Editing an antibody Fv against a bacterial DUF4258 domain-containing protein

Target (residues written without a prefix): MKFSKHAKDKLNLYGTTEEVLQEALRKPLYICRDYEKFSTVYIVELEGKIFSVVVKDNTIITIYRTDLNRLNSRIKSGRWNCWSCN

Starting Fv (heavy H: and light L:, each numbered sequentially): VH: QVQLVQSGAEVKKPGASVKVSCKASGYTSTRYLINWVRQATGQGLEWMGGMNFNSGSTGYAQKFQGRVTMTTNTAISTAYMELSSLRSEDTAVYYCVREKPVGSGDVLDFRFDPWGQGTLVTVSS VL: QSVLTQPPSASGTPGQRVTISCSGSSSNIRFSAISWYQQLPGTAPKLLIYSNNKRPSGVPDRFSGSKSGTSASLAIGGLQSEDEADYYCAAAVFRGPIYYVFGGGTRLTVL

Modelled complex:
């Protein structure tokens, strides 16, 4: 997957690299679908912190901190469906 | 009950574009998802992409990136699929189909129901 | 490469039970529920089975589905002449974005 300029800026903000993130994407906590944006969201853990990784058109377009409460809120609202894929 | 009615058959030359319409009746929803699936003569089904009808957000299959555009006119409950730079191998029946999400769980789940009647697009020199 | 493999054809006689397989790779089909579609000659596909084994309203209970690991199966009991059709399995794939794939289809002939 490609990284957008914005996603690269977010990697720098969070003090991580494309390599570290791509490895985390191989073992996500959840894979979610955002039905409003028609995008895929990987929920990953990096160094004890949880991140949302937004994918559209085979490009990582943004990365942001999240937590299980925010994830559950998106699920309860019906905007996202999420799968643990275990 | 939901019905999807598509525009009529089209004949195009290579290099042209085609725009197929899909009008929904009997249904409105905030999670109204429309997908497009095509089938070349004697061949299987191929997913092209989909969209949220109300938000207009799209996701395209990689094979069609750069050639397909999906749009909506919510005032008349109609979705459109436009395929550009047509080639002979684009000759197919094009279906619109509603996607119904099934829910969160351990595996991704979905279903395609109902389907439009199909639109034959023939690309010939 | 094809993600979902189906036999190109199947056959049976009226009253028999016929099964149609759908096989995927371990990295893809394992993480998706399977749906099945019936396509009668000259018509659009119709949803037959979703969530591996559930029937929508109006589909007879002689149609059933199952999934185990990377393999799924559609079973048609009490085969009838009107069951002569093409059958497709479908799954979601996770390789970057979510996208959908269909099996190559199985043409069922009722002898």
């Amino acid at each position: 997957m490609k990284f957008s300029k914005h996603a690269k800026d977010k990697l720098n903000l969070y003090g991580t690299t494309e390599e570290v993130l791509q490895e985390a994407l191989r073992k996500p906590l959840y894979i979610c679908r955002d039905y409003e944006k028609f995008s895929t969201v990987y929920i990953v853990e990096l160094e004890g912190k949880i991140f949302s990784v937004v994918v559209k058109d085979n490009t990582i377009i943004t990365i942001y901190r999240t937590d299980l409460n925010r994830l559950n809120s998106r699920i309860k609202s019906g905007r996202w469906n999420c799968w643990s894929c275990n | 009950q939901v019905q999807l009615v598509q525009s009529g058959a089209e004949v195009k030359k290579p290099g042209a574009s085609v725009k197929v319409s899909c009008k929904a009746s009997g249904y409105t929803s905030t999670r109204y998802l429309i997908n497009w699936v095509r089938q070349a003569t004697g061949q299987g089904l191929e997913w092209m992409g989909g969209m949220n009808f109300n938000s207009g957000s799209t996701g395209y299959a990689q094979k069609f990136q750069g050639r397909v555009t999906m749009t909506t006119n919510t005032a008349i409950s109609t979705a459109y699929m436009e395929l550009s730079s047509l080639r002979s191998e684009d000759t197919a029946v094009y279906y619109c189909v509603r996607e119904k999400p099934v829910g969160s769980g351990d595996v991704l789940d979905f279903r395609f129901d109902p389907w439009g009647q199909g639109t034959l697009v023939t690309v010939s020199s | 490469q094809s993600v979902l493999t189906q036999p190109p054809s199947a056959s049976g006689t009226p009253g028999q039970r016929v099964t149609i397989s759908c096989s995927g790779s371990s990295s893809n089909i394992r993480f998706s529920a399977i749906s099945w579609y019936q396509q009668l000659p000259g018509t659009a596909p119709k949803l037959l089975i979703y969530s591996n084994n559930k029937r929508p309203s109006g589909v007879p209970d002689r149609f059933s589905g199952s999934k185990s690991g990377t393999s799924a199966s559609l079973a048609i009991g009490g085969l009838q002449s009107e069951d002569e059709a093409d059958y497709y399995c479908a799954a979601a794939v996770f390789r970057g974005p979510i996208y959908y794939v269909f099996g190559g289809g199985t043409r069922l002939t009722v002898l």

All structures and binding changes here are a model's predictions rather than experimental observations.

1. The variant with H:p.Leu33Phe, H:p.Ser55Gly and H:p.Gly59Arg was predicted to bind far worse than the starting design, the first template. It could not be placed reliably. In the template, H:Leu33 lay against target Tyr35 and Phe38, H:Ser55 hydrogen-bonded to the Glu36 backbone, and H:Gly59 grazed Phe38 and Asp57. Crowding or the loss of the serine hydroxyl may have been responsible.

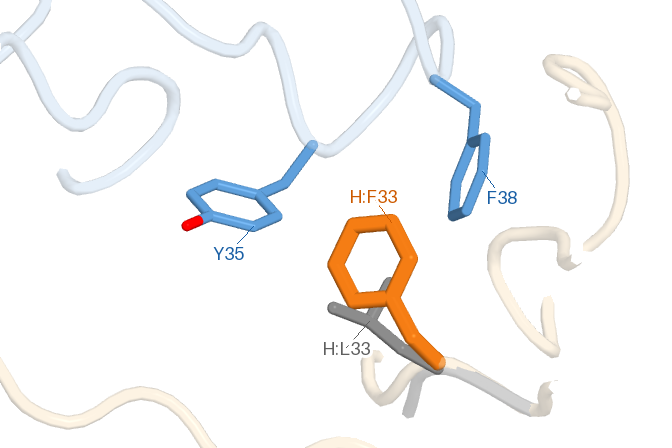
H:p.Leu33Phe near Tyr35 and Phe38, overlaid on the template's pose, with the old side chain gray, the new orange and target residues blue. Throughout, dashed lines are the polar contacts of just the one model drawn; only those that persist from model to model count as bonds in the text.

2. Introduced together, H:p.Glu99Asp, H:p.Leu108Trp and L:p.Gly96Tyr severely impaired predicted binding, leaving no trustworthy complex. H:Glu99 had formed a salt bridge with Arg33, which a shorter aspartate might not reach. The other edits added large rings where H:Leu108 had met Trp83 and the L:Gly96 backbone had bonded to Tyr42.

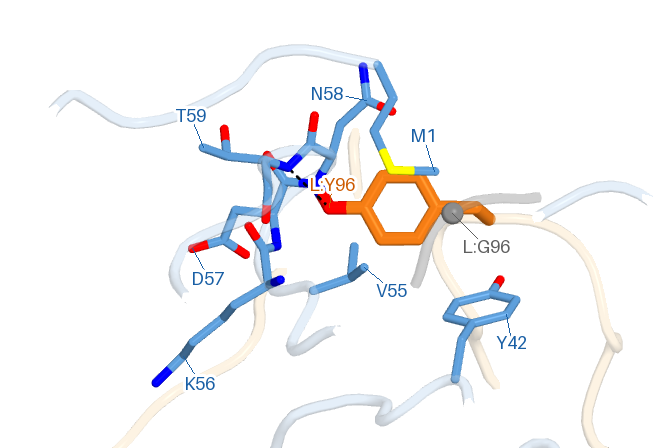
L:p.Gly96Tyr near Met1, Tyr42 and Asn58.

3. Given H:p.Gly50Ala, H:p.Gly105Leu and L:p.Arg95Glu, the model expected essentially unaltered binding, so the template stayed. The pose shifted: H:Ala50 settled against Phe38, and H:Leu105 traded glycine's backbone bonds with Cys82 and Ser84 for nonpolar contact with Tyr30, Ile75 and Cys82. L:Glu95 made no lasting contact. Gains and losses apparently cancelled.

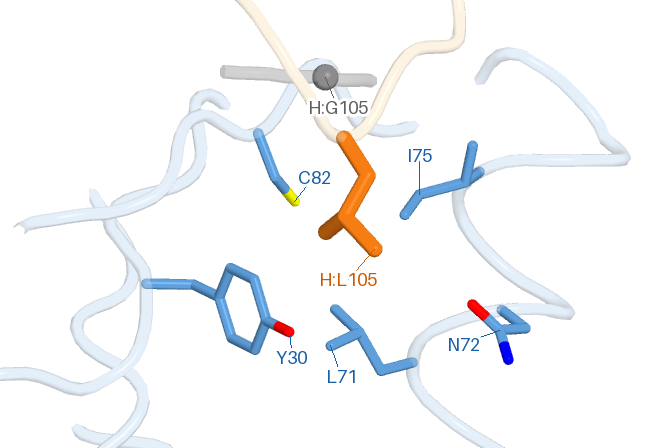
H:p.Gly105Leu near Tyr30, Ile75 and Cys82, with the old binder overlaid on the new pose.

4. With H:p.Ser104Phe, H:p.Val107Trp and L:p.Phe31Tyr, the modelled grip was about as tight as before, and the edits were not kept. In CDR-H3, H:Phe104 rested on Ile75 and Cys82 in place of serine's hydrogen bond to Cys82, while H:Gly105 lost its backbone bonds. H:Trp107 and L:Tyr31 only brushed the target, so their bulk seemed to add little.

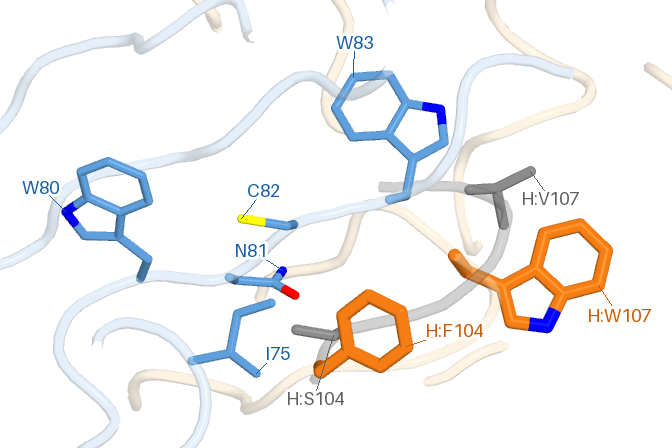
H:p.Ser104Phe and H:p.Val107Trp near Ile75, Cys82 and Trp83.

5. The H:p.Asn35Trp, H:p.Pro101Leu and H:p.Ser104Lys variant was predicted to associate much less readily than the template. H:Trp35 reached Arg33 and Phe38, and H:Leu101 kept proline's contact with Tyr35. However, H:Lys104 left Cys82, and H:Gly105 and H:Val107 lost their backbone bonds, suggesting that CDR-H3 had loosened from the target's C-terminal strand.

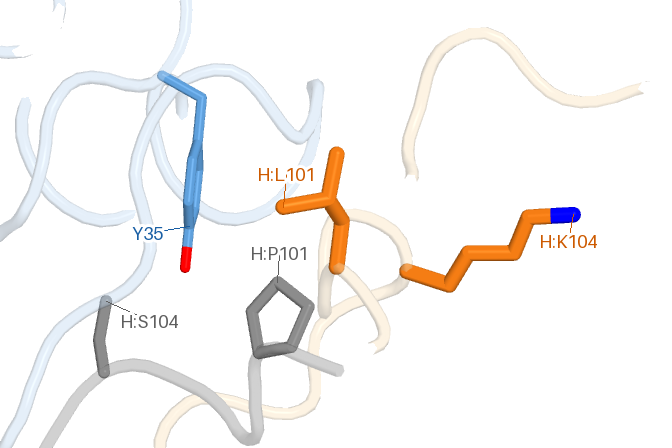
H:p.Ser104Lys and H:p.Pro101Leu with Tyr35, the old binder overlaid on the new pose.

6. Applied together, H:p.Leu33Tyr, H:p.Gly59Pro and H:p.Ser104His were predicted to be highly detrimental. No dependable structure emerged. As in variant 1, an aromatic replaced H:Leu33 and H:Gly59 was lost, hinting at limited room around Phe38, although removing the H:Ser104 bond to Cys82 could also have mattered.

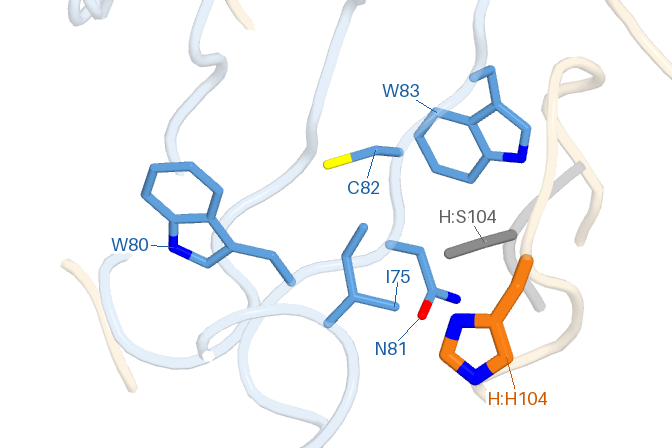
H:p.Ser104His near Ile75 and Cys82, overlaid on the template's pose.

7. The H:p.Asn35Met, H:p.Asn52Ile and H:p.Gly105Glu variant fell far short of the template in predicted binding, and its placement was uncertain. Isoleucine could not reproduce the H:Asn52 amide's hydrogen bond to the Tyr35 backbone. Glutamate also brought charge to where H:Gly105 had paired with the target strand, and methionine added length near Phe38.

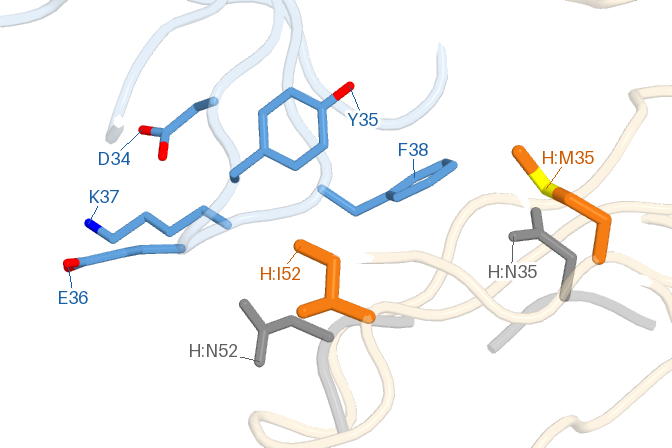
H:p.Asn52Ile and H:p.Asn35Met near Tyr35, Glu36 and Phe38.

8. Introducing H:p.Ser104Phe, L:p.Phe31Leu and L:p.Gly96Leu greatly weakened predicted binding, again without a credible complex. H:Phe104 had been tolerated in variant 4, so suspicion fell on the light chain, where L:Phe31 had touched Cys85 and L:Gly96 had bonded to Tyr42.

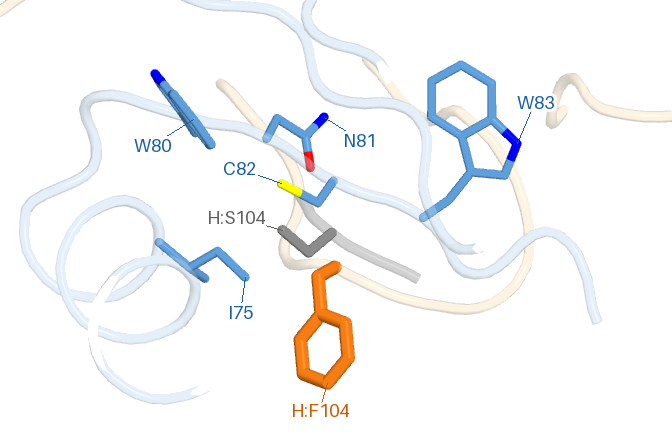
H:p.Ser104Phe near Ile75, Cys82 and Trp83.

9. Given H:p.Gly103Pro, H:p.Asp106Ser and L:p.Phe31Ile, the model expected greatly improved binding, and this became the template. H:Pro103 lay against Gly78, replacing glycine's backbone bond to Trp83. H:Ser106 paired its backbone with Cys82 and Ser84, whereas aspartate had bonded to Ser84 and Cys85. L:Ile31 met Trp83 instead of Cys85, and H:Val102, H:Ser104 and H:Val107 gained backbone bonds. Proline may have stiffened CDR-H3 in a better alignment along the strand, but no edit was tested alone.

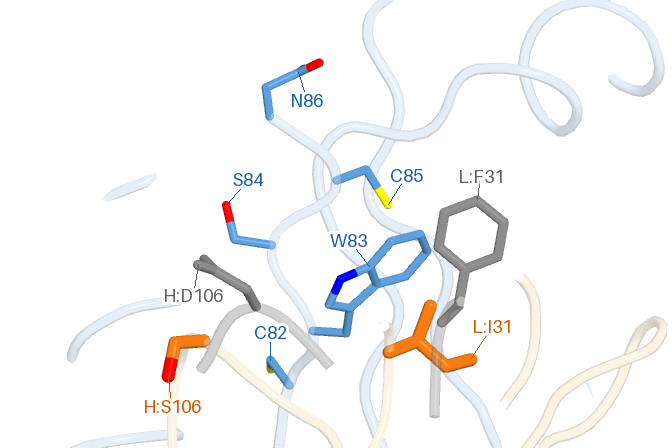
H:p.Asp106Ser and L:p.Phe31Ile near Cys82, Trp83, Ser84 and Cys85.

10. With H:p.Ser57Asp, L:p.Phe94Val and L:p.Pro97Thr, the predicted grip was tighter than before, and all were carried into the next template. H:Asp57 kept serine's contact with Lys37 and added a salt bridge to Lys56, a sensible match for that basic patch. L:Val94 held target Ile31 but released Trp83. L:Thr97 lay against Thr40, Val55 and Lys56, where proline had touched Val55 and Asn58. Its neighbor L:Ile98 gained a backbone bond to Arg33, perhaps through added loop freedom.

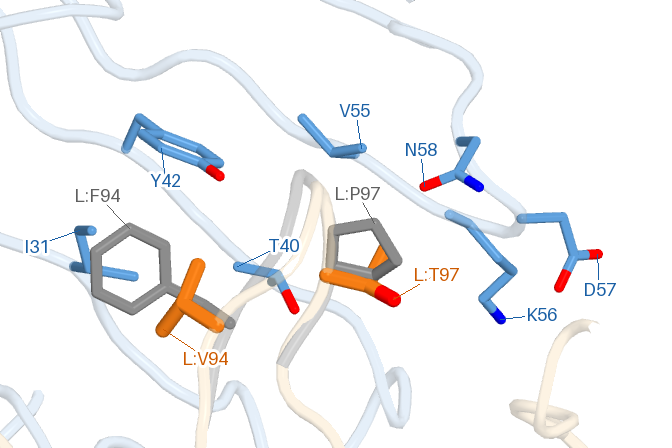
L:p.Pro97Thr and L:p.Phe94Val near target Ile31, Thr40, Val55 and Lys56.

11. The H:p.Arg31Lys, H:p.Asn54Lys and L:p.Ala33Leu variant was predicted to associate less readily than this template. In CDR-H1, H:Arg31 had formed a salt bridge with Glu36 and leaned on Arg79. Lysine did neither, so positive charge alone seemed insufficient. The other edited positions stayed clear of the target, and CDR-H3 lost bonds to Asn81 and Cys82.

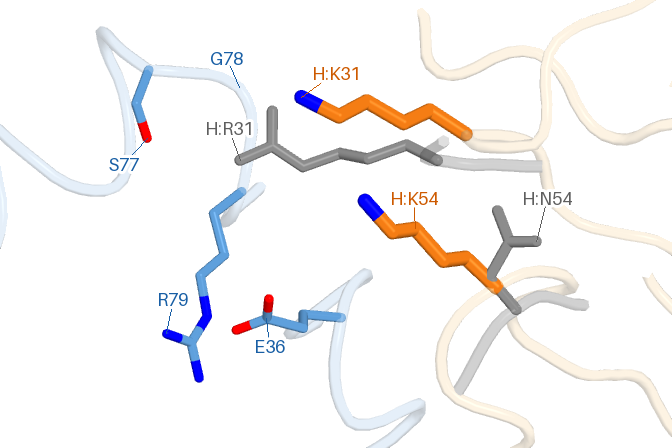
H:p.Arg31Lys and H:p.Asn54Lys near Glu36 and Arg79.

12. Applied to the template, H:p.Arg31Leu, H:p.Val102Ala and L:p.Ile31Leu were predicted to be detrimental. Uncharged H:Leu31 gave up the salt bridge and only skimmed Tyr35 and Gly78. H:Ala102 kept its backbone bond to Tyr35 but not to Asn81, while L:Leu31 still met Trp83. Reduced CDR-H3 pairing with Cys82 probably contributed.

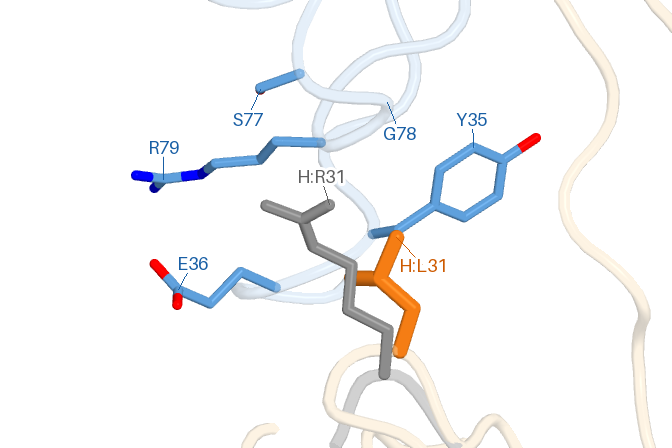
H:p.Arg31Leu near Tyr35, Glu36, Gly78 and Arg79.

13. The H:p.Arg31Phe, H:p.Pro101Gln and L:p.Gly96Ser variant underperformed the template in predicted binding. H:Phe31 spread over Tyr35, Glu36, Gly78 and Arg79, H:Gln101 bonded to the Gly78 backbone, and L:Ser96 bonded to Asn58. These additions apparently did not repay the loss of the Glu36 salt bridge and of CDR-H3 backbone bonds.

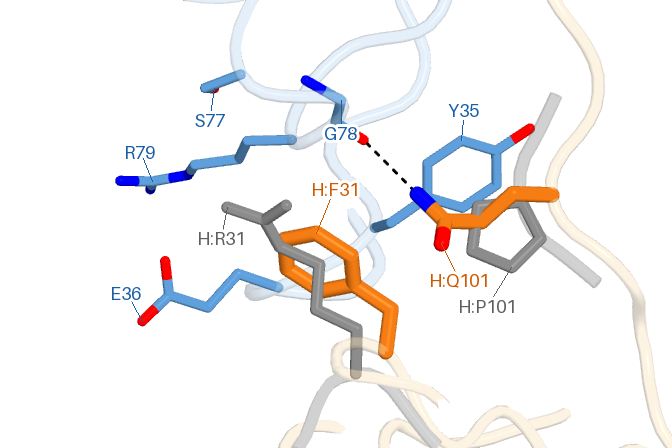
H:p.Arg31Phe and H:p.Pro101Gln near Tyr35, Glu36, Gly78 and Arg79.

14. Introducing H:p.Leu33Pro, H:p.Asp109Thr and L:p.Arg95His had little effect on predicted binding, so the template stayed. Compact H:Pro33 preserved the contacts with Tyr35 and Phe38, H:Thr109 added a side-chain bond to Asn81, and L:His95 made no steady contact. The salt bridges to Glu36 and Lys56 disappeared, so neither seemed indispensable, perhaps because the new bond and one from H:Glu99 to Tyr35 compensated.

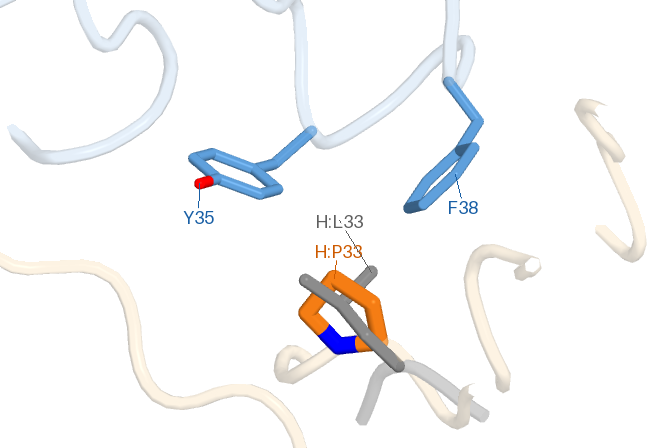
H:p.Leu33Pro beside Tyr35 and Phe38.

15. Given H:p.Thr58Glu, H:p.Leu108Trp and L:p.Ile31Val, the model expected sharply diminished binding. H:Glu58 kept the backbone bond to Lys56, and L:Val31 still touched Trp83. H:Trp108, however, abandoned leucine's place on Cys82 and Trp83 for Arg33, Tyr35 and Asn81. Neighboring backbone bonds broke, suggesting that the large ring displaced the loop.

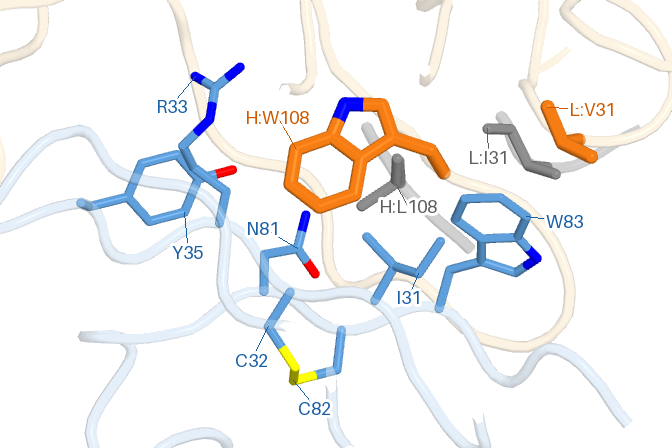
H:p.Leu108Trp and L:p.Ile31Val near Arg33, Tyr35, Cys82 and Trp83.

16. With H:p.Met51Ser, H:p.Leu108Glu and L:p.Ile31Phe, the modelled grip was much looser. H:Ser51, like methionine, scarcely met Phe38. H:Glu108 lost Cys82 and put charge against Trp83, which L:Phe31 now only grazed, and H:Arg31 lost its contacts. Trp83 seemed better served by aliphatic neighbors.

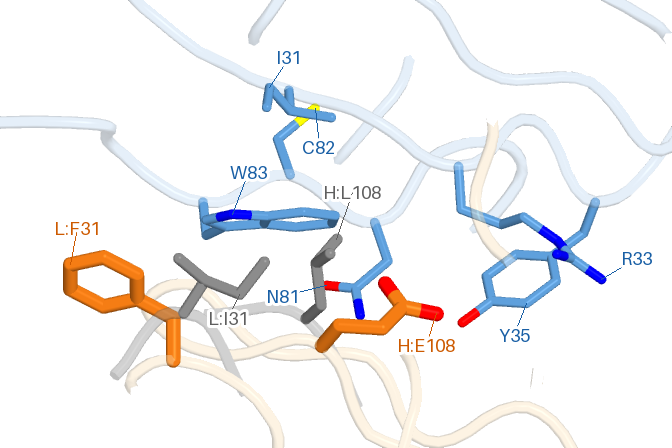
H:p.Leu108Glu and L:p.Ile31Phe near Cys82 and Trp83.

17. The H:p.Gly50Gln, H:p.Gly105Asp and L:p.Gly96Lys variant was predicted to associate far less readily than the template. H:Gln50 bonded to Arg33, and L:Lys96 reached Met1 and Asn58 while keeping its Tyr42 bond. H:Asp105 set a carboxylate against nonpolar Ile75, plausibly a costly mismatch, and the Lys56 salt bridge and the H:Val102 bond to Tyr35 were lost.

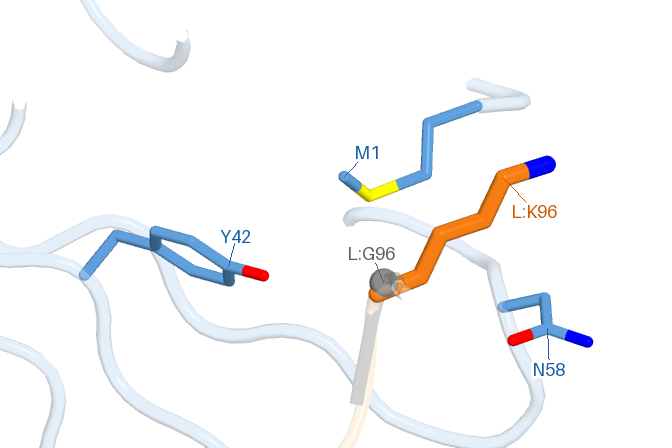
L:p.Gly96Lys near Met1, Tyr42 and Asn58.

The best design was variant 10, which included the edits of variant 9 and was predicted to bind far better than the start, with a confidently modelled interface.

Final sequence: VH: QVQLVQSGAEVKKPGASVKVSCKASGYTSTRYLINWVRQATGQGLEWMGGMNFNSGDTGYAQKFQGRVTMTTNTAISTAYMELSSLRSEDTAVYYCVREKPVPSGSVLDFRFDPWGQGTLVTVSS VL: QSVLTQPPSASGTPGQRVTISCSGSSSNIRISAISWYQQLPGTAPKLLIYSNNKRPSGVPDRFSGSKSGTSASLAIGGLQSEDEADYYCAAAVVRGTIYYVFGGGTRLTVL

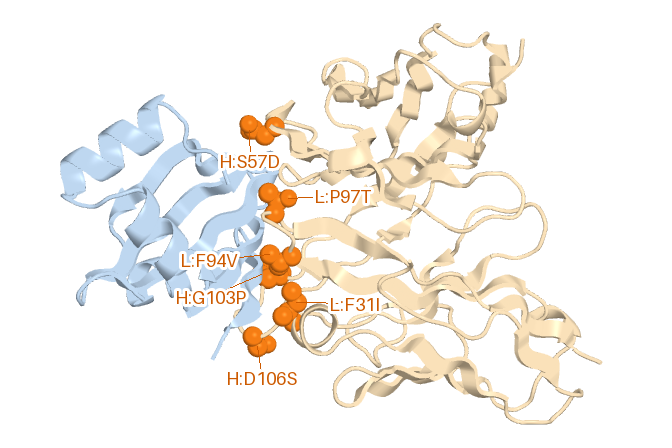
The final complex, with the target pale blue, the binder pale orange and side chains differing from the start as orange spheres.

Since edits always came in groups, preferences at single positions remain inferences. The predictions favored a CDR-H3 whose backbone bonds to Asn81, Cys82 and Ser84, with proline at H:103, serine at H:106, and aliphatic H:Leu108 and L:Ile31 against Trp83. Around Tyr35 and Phe38 they favored leucine or proline at H:33 and a hydrogen-bonding H:Asn52. The charged partners were H:Arg31 for Glu36 and H:Asp57 for Lys56. In CDR-L3, they favored L:Val94 and L:Ile98 against target Ile31, L:Thr97 against Val55, and glycine at L:96.

They disfavored variants with aromatics at H:33, acids at H:105, tryptophan or glutamate at H:108, or any replacement tried for H:Arg31 or L:Gly96. Extra side-chain contact brought no predicted gain when CDR-H3 gave up backbone bonding overall.